Designing an Antibody Fv Against an EthD Family Reductase

The target was an EthD family reductase from Streptomyces.

Target sequence: MHRIVVEYFGPADPDAFDARYRDEHVALVRAIPGLVDFHLSHPRGLRGVTPYLVAEMSFADEDAVATALRSAELAEAREHAAGFEVASTALYTSSPRQP

Starting binder, with heavy (H:) and light (L:) chains each numbered sequentially: VH: QVQLVQSGAEVKKPGASVKVSCKASGYTFTGISISWVRQAPGQGLEWMGVIFSDGQTFYAQKLQGRVTMTTDTSTSTAYMELRSLRSDDTAVYYCARRYLLSSDVWGQGTTVTVSS VL: DIQMTQSPSSLSASVGDRVTITCRASEDKPITVSWYQQKPGKAPKLLIYATSSLQTGVPSRFSGSGSGTDFTLTISSLQPEDFATYYCQQNGNSYTFGQGTKLEIK

In silico complex, binder last:
Amino acid sequence: MHRIVVEYFGPADPDAFDARYRDEHVALVRAIPGLVDFHLSHPRGLRGVTPYLVAEMSFADEDAVATALRSAELAEAREHAAGFEVASTALYTSSPRQP
Amino acid sequence: QVQLVQSGAEVKKPGASVKVSCKASGYTFTGISISWVRQAPGQGLEWMGVIFSDGQTFYAQKLQGRVTMTTDTSTSTAYMELRSLRSDDTAVYYCARRYLLSSDVWGQGTTVTVSS
Amino acid sequence: DIQMTQSPSSLSASVGDRVTITCRASEDKPITVSWYQQKPGKAPKLLIYATSSLQTGVPSRFSGSGSGTDFTLTISSLQPEDFATYYCQQNGNSYTFGQGTKLEIK
């Protein structure tokens, strides 16, 4: 599985952030071409800086990730995400492997 | 209150270019995207392209190579330039704010007439 | 680009009728659809976004539904002011419109 991951840190209003994510943003993410799975988590911190929300989007292979990154659907989702009132975000790709 | 105000009507000859402006008011221009749509006389709506707030553009396949969309954030203005005009480019050109997978605020339209 | 085929291209109906307009996408992708109303000489007006969400200020007699390739706009009880042309627009990799449906009130 190859992933696009977005981490959101320090929303100004966590309840408003969650509602807007659920009611508006999820539909935008589901439109991204090649999306296989979409998982959300509210991590519980153990040490260090912990994101408020982690969004993980899974794709079949690296070509599917590249296609998604060039898509208008992802651009629109990213545009919508820029409107969230959060302290910061991180966006990256991840291709987990066994060590 | 969000409003989009477009530049005035244009008359052009075949082979020329046209650049239509779309000025946003009632909010900061940064953080929104602008879609451009045209409508030939008696015809339906035709999507031309979109420019997102980060400057990324996506154009209708049939217009690739002839259209350029830009923004000037200092004046809250979007621009659409169509080159190598033909008579079948005669249309009303609209700008519209793109939000939540739709165009919720529309400009008044700009008539572009291409004739010899 | 995904093509949207709208039907019917025109129809006549009476005040109070239930009216249904459909759009079909050329590809089975996870898209949503917007619906617009346009009156002569005016810019389009958004009615429905994200397939089924009613835009603020739009009467509740308008509703949208659909998934996959088939999408529907319904007017539950037609009013005289609903005489207009209606367009669907898909939100996929290009934002193509259907060709429009002209609604005439008998």

All structures and binding outcomes described here were predicted by computation, not measured.

Round 1 combined H:F52P, H:R98S and L:G92A, and predicted affinity fell sharply. In the starting design, the first parent, H:F52 lay against target A75, E76 and E79, H:R98 formed a salt bridge with target E76, and L:G92 grazed target E73. The variant could not be placed reliably. Losing the ring or the charge may have mattered, but their effects could not be separated.

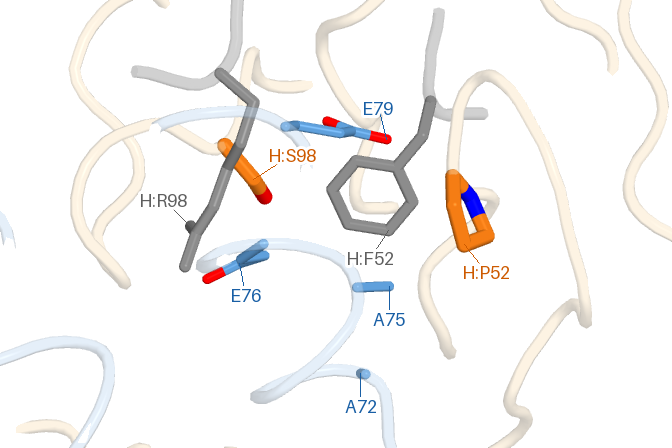
H:F52P and H:R98S beside target A72, A75, E76 and E79, with old side chains gray, new ones orange and target residues blue. These views use one predicted model apiece and draw its polar contacts as dashes; the description keeps to bonds found in a majority of the models.

Under H:S33P and H:R98M in round 2, modelled affinity moved far downward. Methionine could not preserve the salt bridge to target E76, and proline may have strained CDR-H1 where serine had brushed target E79. No dependable pose emerged to test either idea.

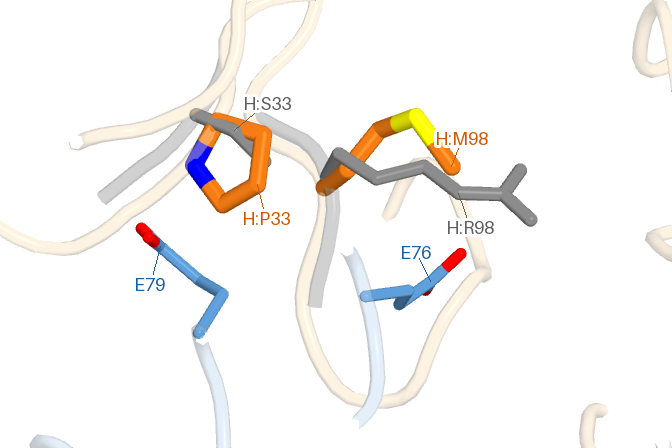
H:R98M and H:S33P laid onto the parent's pose, with target E76 and E79.

In round 3, H:F58L and H:L101I were predicted to make the binder stick much less tightly. H:F58 had covered target S71, A72 and A75, while H:L101 had rested on target L28 and E76, its backbone hydrogen-bonded to the latter. A smaller side chain at H:58 and branching nearer the backbone at H:101 could each have spoiled the fit, although the new geometry was uncertain.

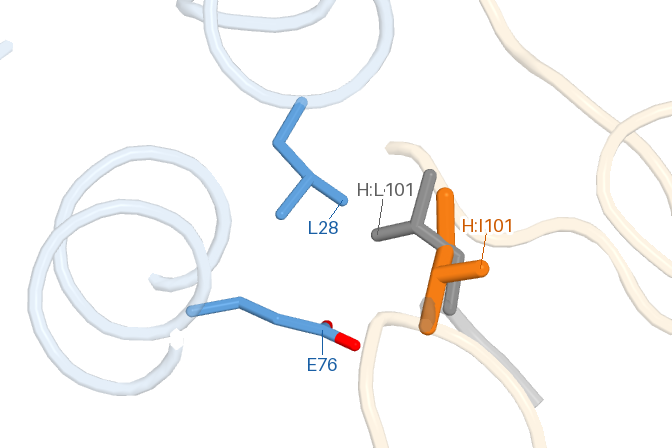
H:L101I laid onto the parent's pose, with target L28 and E76.

Round 4 placed H:S33G in the binder: likely on par with the parent, which was retained. Glycine, like serine, only skimmed target E79. Elsewhere H:Q56 gained a hydrogen bond to target R78, while H:D54 came near the like charge of target E79, and these effects may have cancelled.

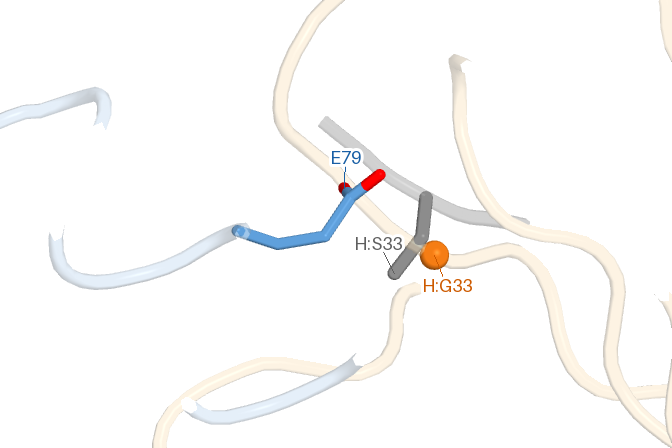
H:S33G beside target E79.

With H:S53G and H:R98Y in round 5, affinity was expected to decrease steeply. Glycine removed the hydroxyl that had hydrogen-bonded to target E79, and tyrosine removed the charge paired with target E76. The variant had no trustworthy pose, and neither substitution could be blamed alone.

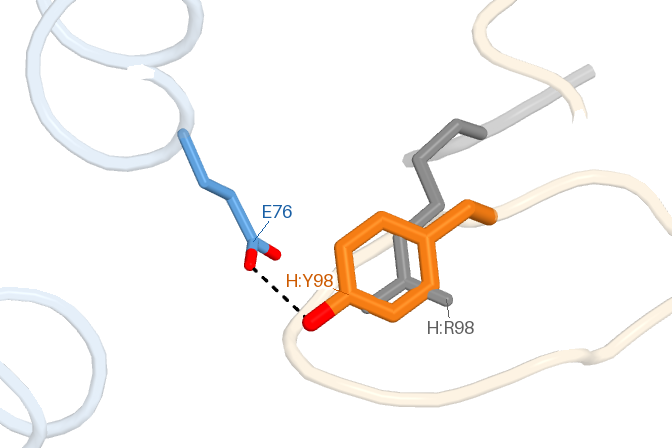
H:R98Y beside target E76.

Under H:D54L and H:L100S in round 6, computed affinity hardly moved, and the parent stayed. H:54 exchanged a faint contact with target E79 for packing against target R78. H:100 gave up its packing against target E24 and only grazed target H80. A gain in one loop possibly offset a loss in the other.

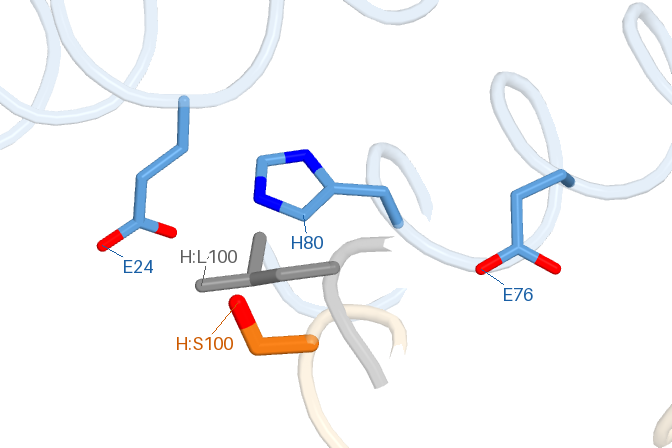
H:L100S beside target E24, E76 and H80.

In round 7, H:I32H and H:L101F made the modelled binder stick more tightly, and this variant became the parent. Where leucine had met target L28 and E76, phenylalanine spread across target A27, L28 and A31, keeping the backbone hydrogen bond to E76. A broad ring plausibly suited this nonpolar helical patch, where small alanines left room. H:H32 lightly touched target E79, whereas isoleucine had made no steady contact. Hydrogen bonds also appeared from the H:S33 backbone to target E79 and from H:Y99 to target E24, and L:Y95 settled against target A72.

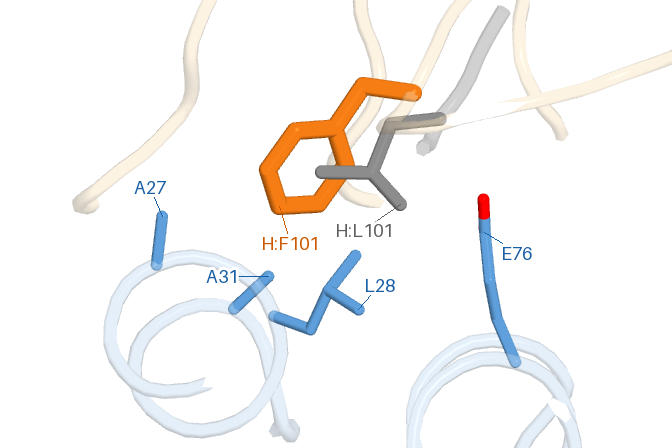
H:L101F beside target A27, L28, A31 and E76.

Round 8 introduced H:R98Y, L:G92K and L:N93G: likely a better binder than the parent, so all were carried forward. H:Y98 lay against target E76 in place of the salt bridge. L:K92 hydrogen-bonded to the backbone of target A31, where glycine had merely brushed target E73, and L:G93 preserved a backbone hydrogen bond to E73. H:L100 gained packing with target L28 and a backbone hydrogen bond to target E76, while L:Y95 eased off target A72. The salt bridge was therefore dispensable in this setting, although H:R98Y had fared poorly in other company in round 5.

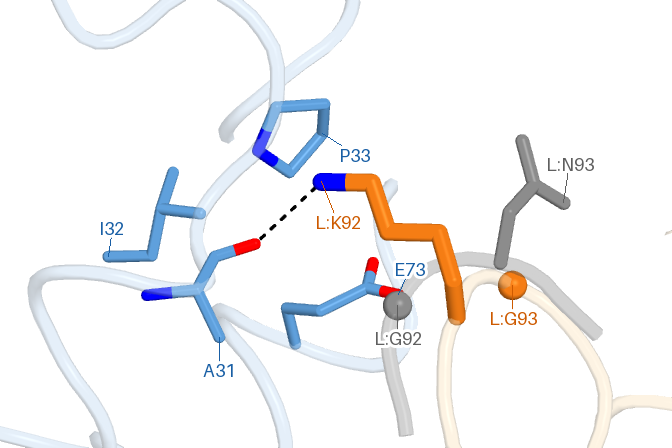
L:G92K and L:N93G beside target A31, I32, P33 and E73.

With H:S53G and H:F101L in round 9, predicted affinity decreased greatly. H:G53 kept the backbone hydrogen bond to target E79 but lost serine's side-chain hydrogen bond and packing there. H:L101 still met target L28 and bonded to target E76, but no longer covered target A27 and A31. Backbone bonds apparently could not make up for the missing side-chain contacts.

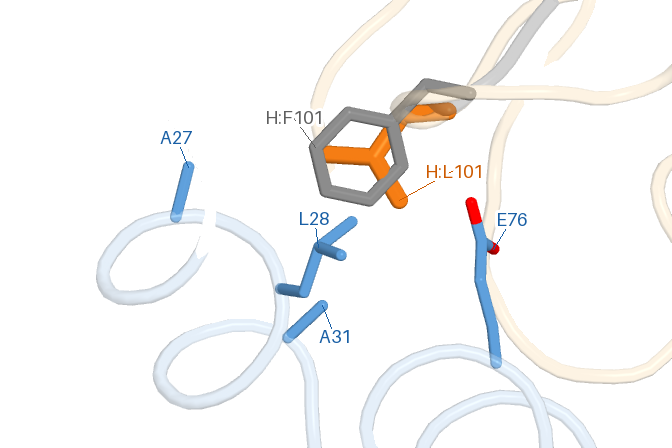
H:F101L beside target A27, L28, A31 and E76.

Under H:Q56S in round 10, modelled affinity stayed about level, and the substitution was not kept. Glutamine had only skimmed target A75 and R78, and serine still skimmed A75, suggesting that this side chain contributed little.

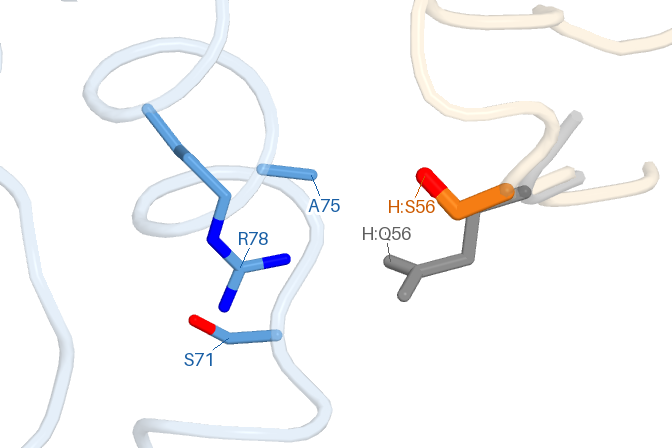
H:Q56S beside target S71, A75 and R78.

In round 11, H:S33N and L:Y95H were predicted to make the binder hold far less tightly. H:S33 had made a backbone hydrogen bond to target E79, and L:Y95 had lightly touched target A72 and E76. Asparagine may have crowded CDR-H1, but without a credible pose the contacts could not settle the cause.

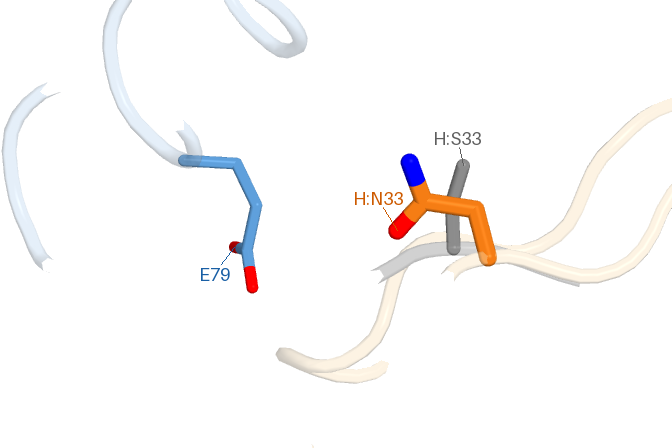
H:S33N beside target E79.

Round 12 tried H:S33G again: likely a stronger binder than the parent, which it replaced. H:33 lost its backbone hydrogen bond to target E79 and now only grazed it, but the H:G31 backbone took up such a bond. H:T30 came to rest on target A82 and H:Y99 hydrogen-bonded to target H80, although H:S53 lost its packing against E79. Glycine perhaps let the loop settle differently along the helix. The same substitution had been neutral in round 4, so its value seemed to depend on those adopted since.

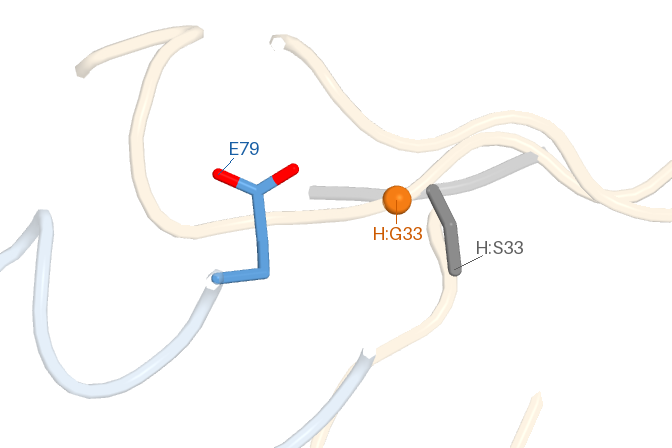
H:S33G beside target E79.

With H:F52L, H:D54N and H:L100K in round 13, affinity was expected to drop severely, and no reliable pose was found. H:F52 had covered target A75, E76 and E79, whereas H:D54 had only brushed target R78 and E79. H:L100 had lain against target E24 and L28, with a backbone bond to target E76. Lysine might seem a match for these glutamates, but the loss of nonpolar packing at H:52 or H:100 may have outweighed any attraction.

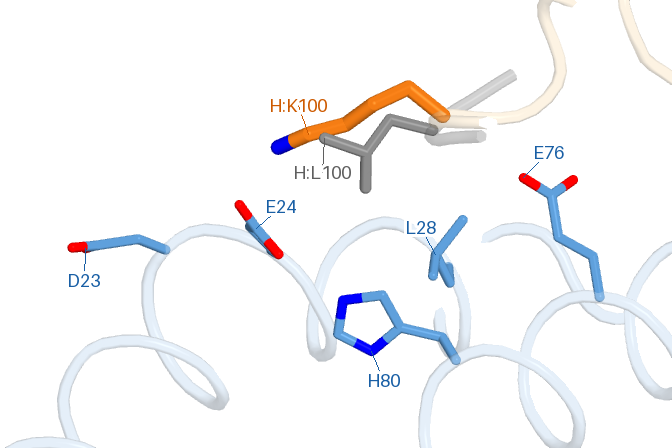
H:L100K laid onto the parent's pose, with target D23, E24, L28, E76 and H80.

Under H:Q56S, H:F101L and L:P30N in round 14, computed affinity moved downward. Leucine kept the contacts with target L28, A31 and E76 but did not reach target A27. The light contacts of H:56 narrowed to target A75, and L:N30 grazed target R30 where proline had no steady partner. L:Y95 gained a hydrogen bond to target E73, but H:T30 lost its packing on target A82 and H:Y99 its bond to target H80. Since H:Q56S had been neutral earlier, the missing ring was a plausible cause, though it was not isolated.

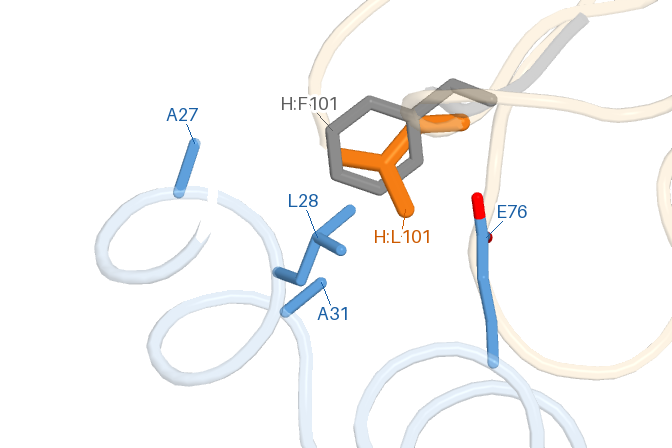
H:F101L beside target A27, L28, A31 and E76.

In round 15, H:G33L made the modelled binder stick less tightly. Leucine pressed against target E79, which glycine had scarcely touched, and L:Y95 gained packing and a hydrogen bond with target E76. However, E76 lost its packing with H:Y98 and its bond to the H:L100 backbone, H:Y99 lost its bond to target H80, and H:D54 approached the like charge of E79. Added bulk seemed to buy local contact at the expense of CDR-H3.

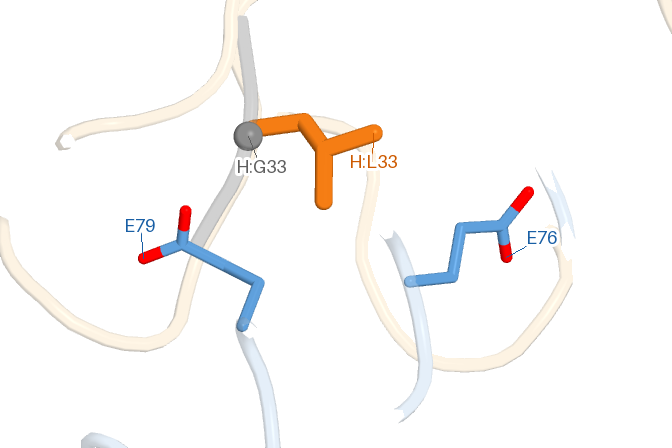
H:G33L beside target E76 and E79.

The best design was that of round 12, predicted to bind far better than the start and with a confidently modelled interface. It carried H:I32H, H:S33G, H:R98Y, H:L101F, L:G92K and L:N93G.

Final sequence: VH: QVQLVQSGAEVKKPGASVKVSCKASGYTFTGHGISWVRQAPGQGLEWMGVIFSDGQTFYAQKLQGRVTMTTDTSTSTAYMELRSLRSDDTAVYYCARYYLFSSDVWGQGTTVTVSS VL: DIQMTQSPSSLSASVGDRVTITCRASEDKPITVSWYQQKPGKAPKLLIYATSSLQTGVPSRFSGSGSGTDFTLTISSLQPEDFATYYCQQNKGSYTFGQGTKLEIK

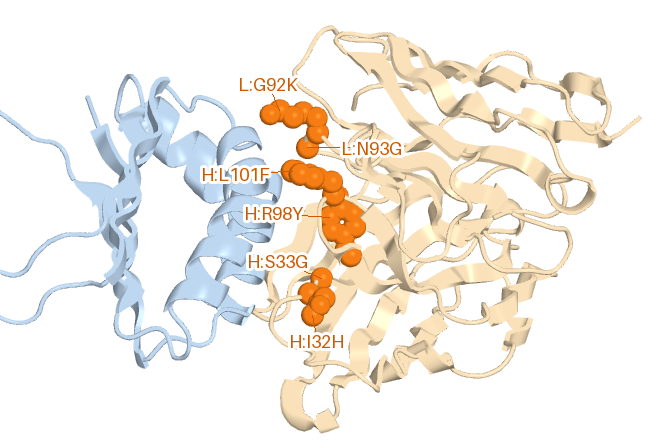
The whole final complex, with the target pale blue, the binder pale orange and side chains that differ from the start as orange spheres.

Overall, the predictions favored aromatic and nonpolar side chains laid across the target's helices, together with hydrogen bonds to its glutamates. H:F52 and H:F58 covered the target surface from S71 to E79, and H:Y98 lay against target E76. H:L100 and H:F101 covered target E24, A27, L28 and A31, while H:Y99 hydrogen-bonded to target R20, E24 and H80. The favored polar contacts also included the H:S53 hydroxyl with target E79, a long L:K92 reaching the target A31 backbone, and binder backbone bonds from H:G31 and H:S53 to target E79, from H:L100 and H:F101 to target E76, and from L:G93 to target E73.

Once the other substitutions were in place, the predictions preferred glycine at H:33 and disfavored bulk there. They also went against variants that removed the rings at H:52, H:58 or H:101, removed the hydroxyl at H:53, or put lysine at H:100, although each of these was tested only in combination. Acidic as the site was, the predictions favored close fit and hydrogen bonding without requiring a salt bridge.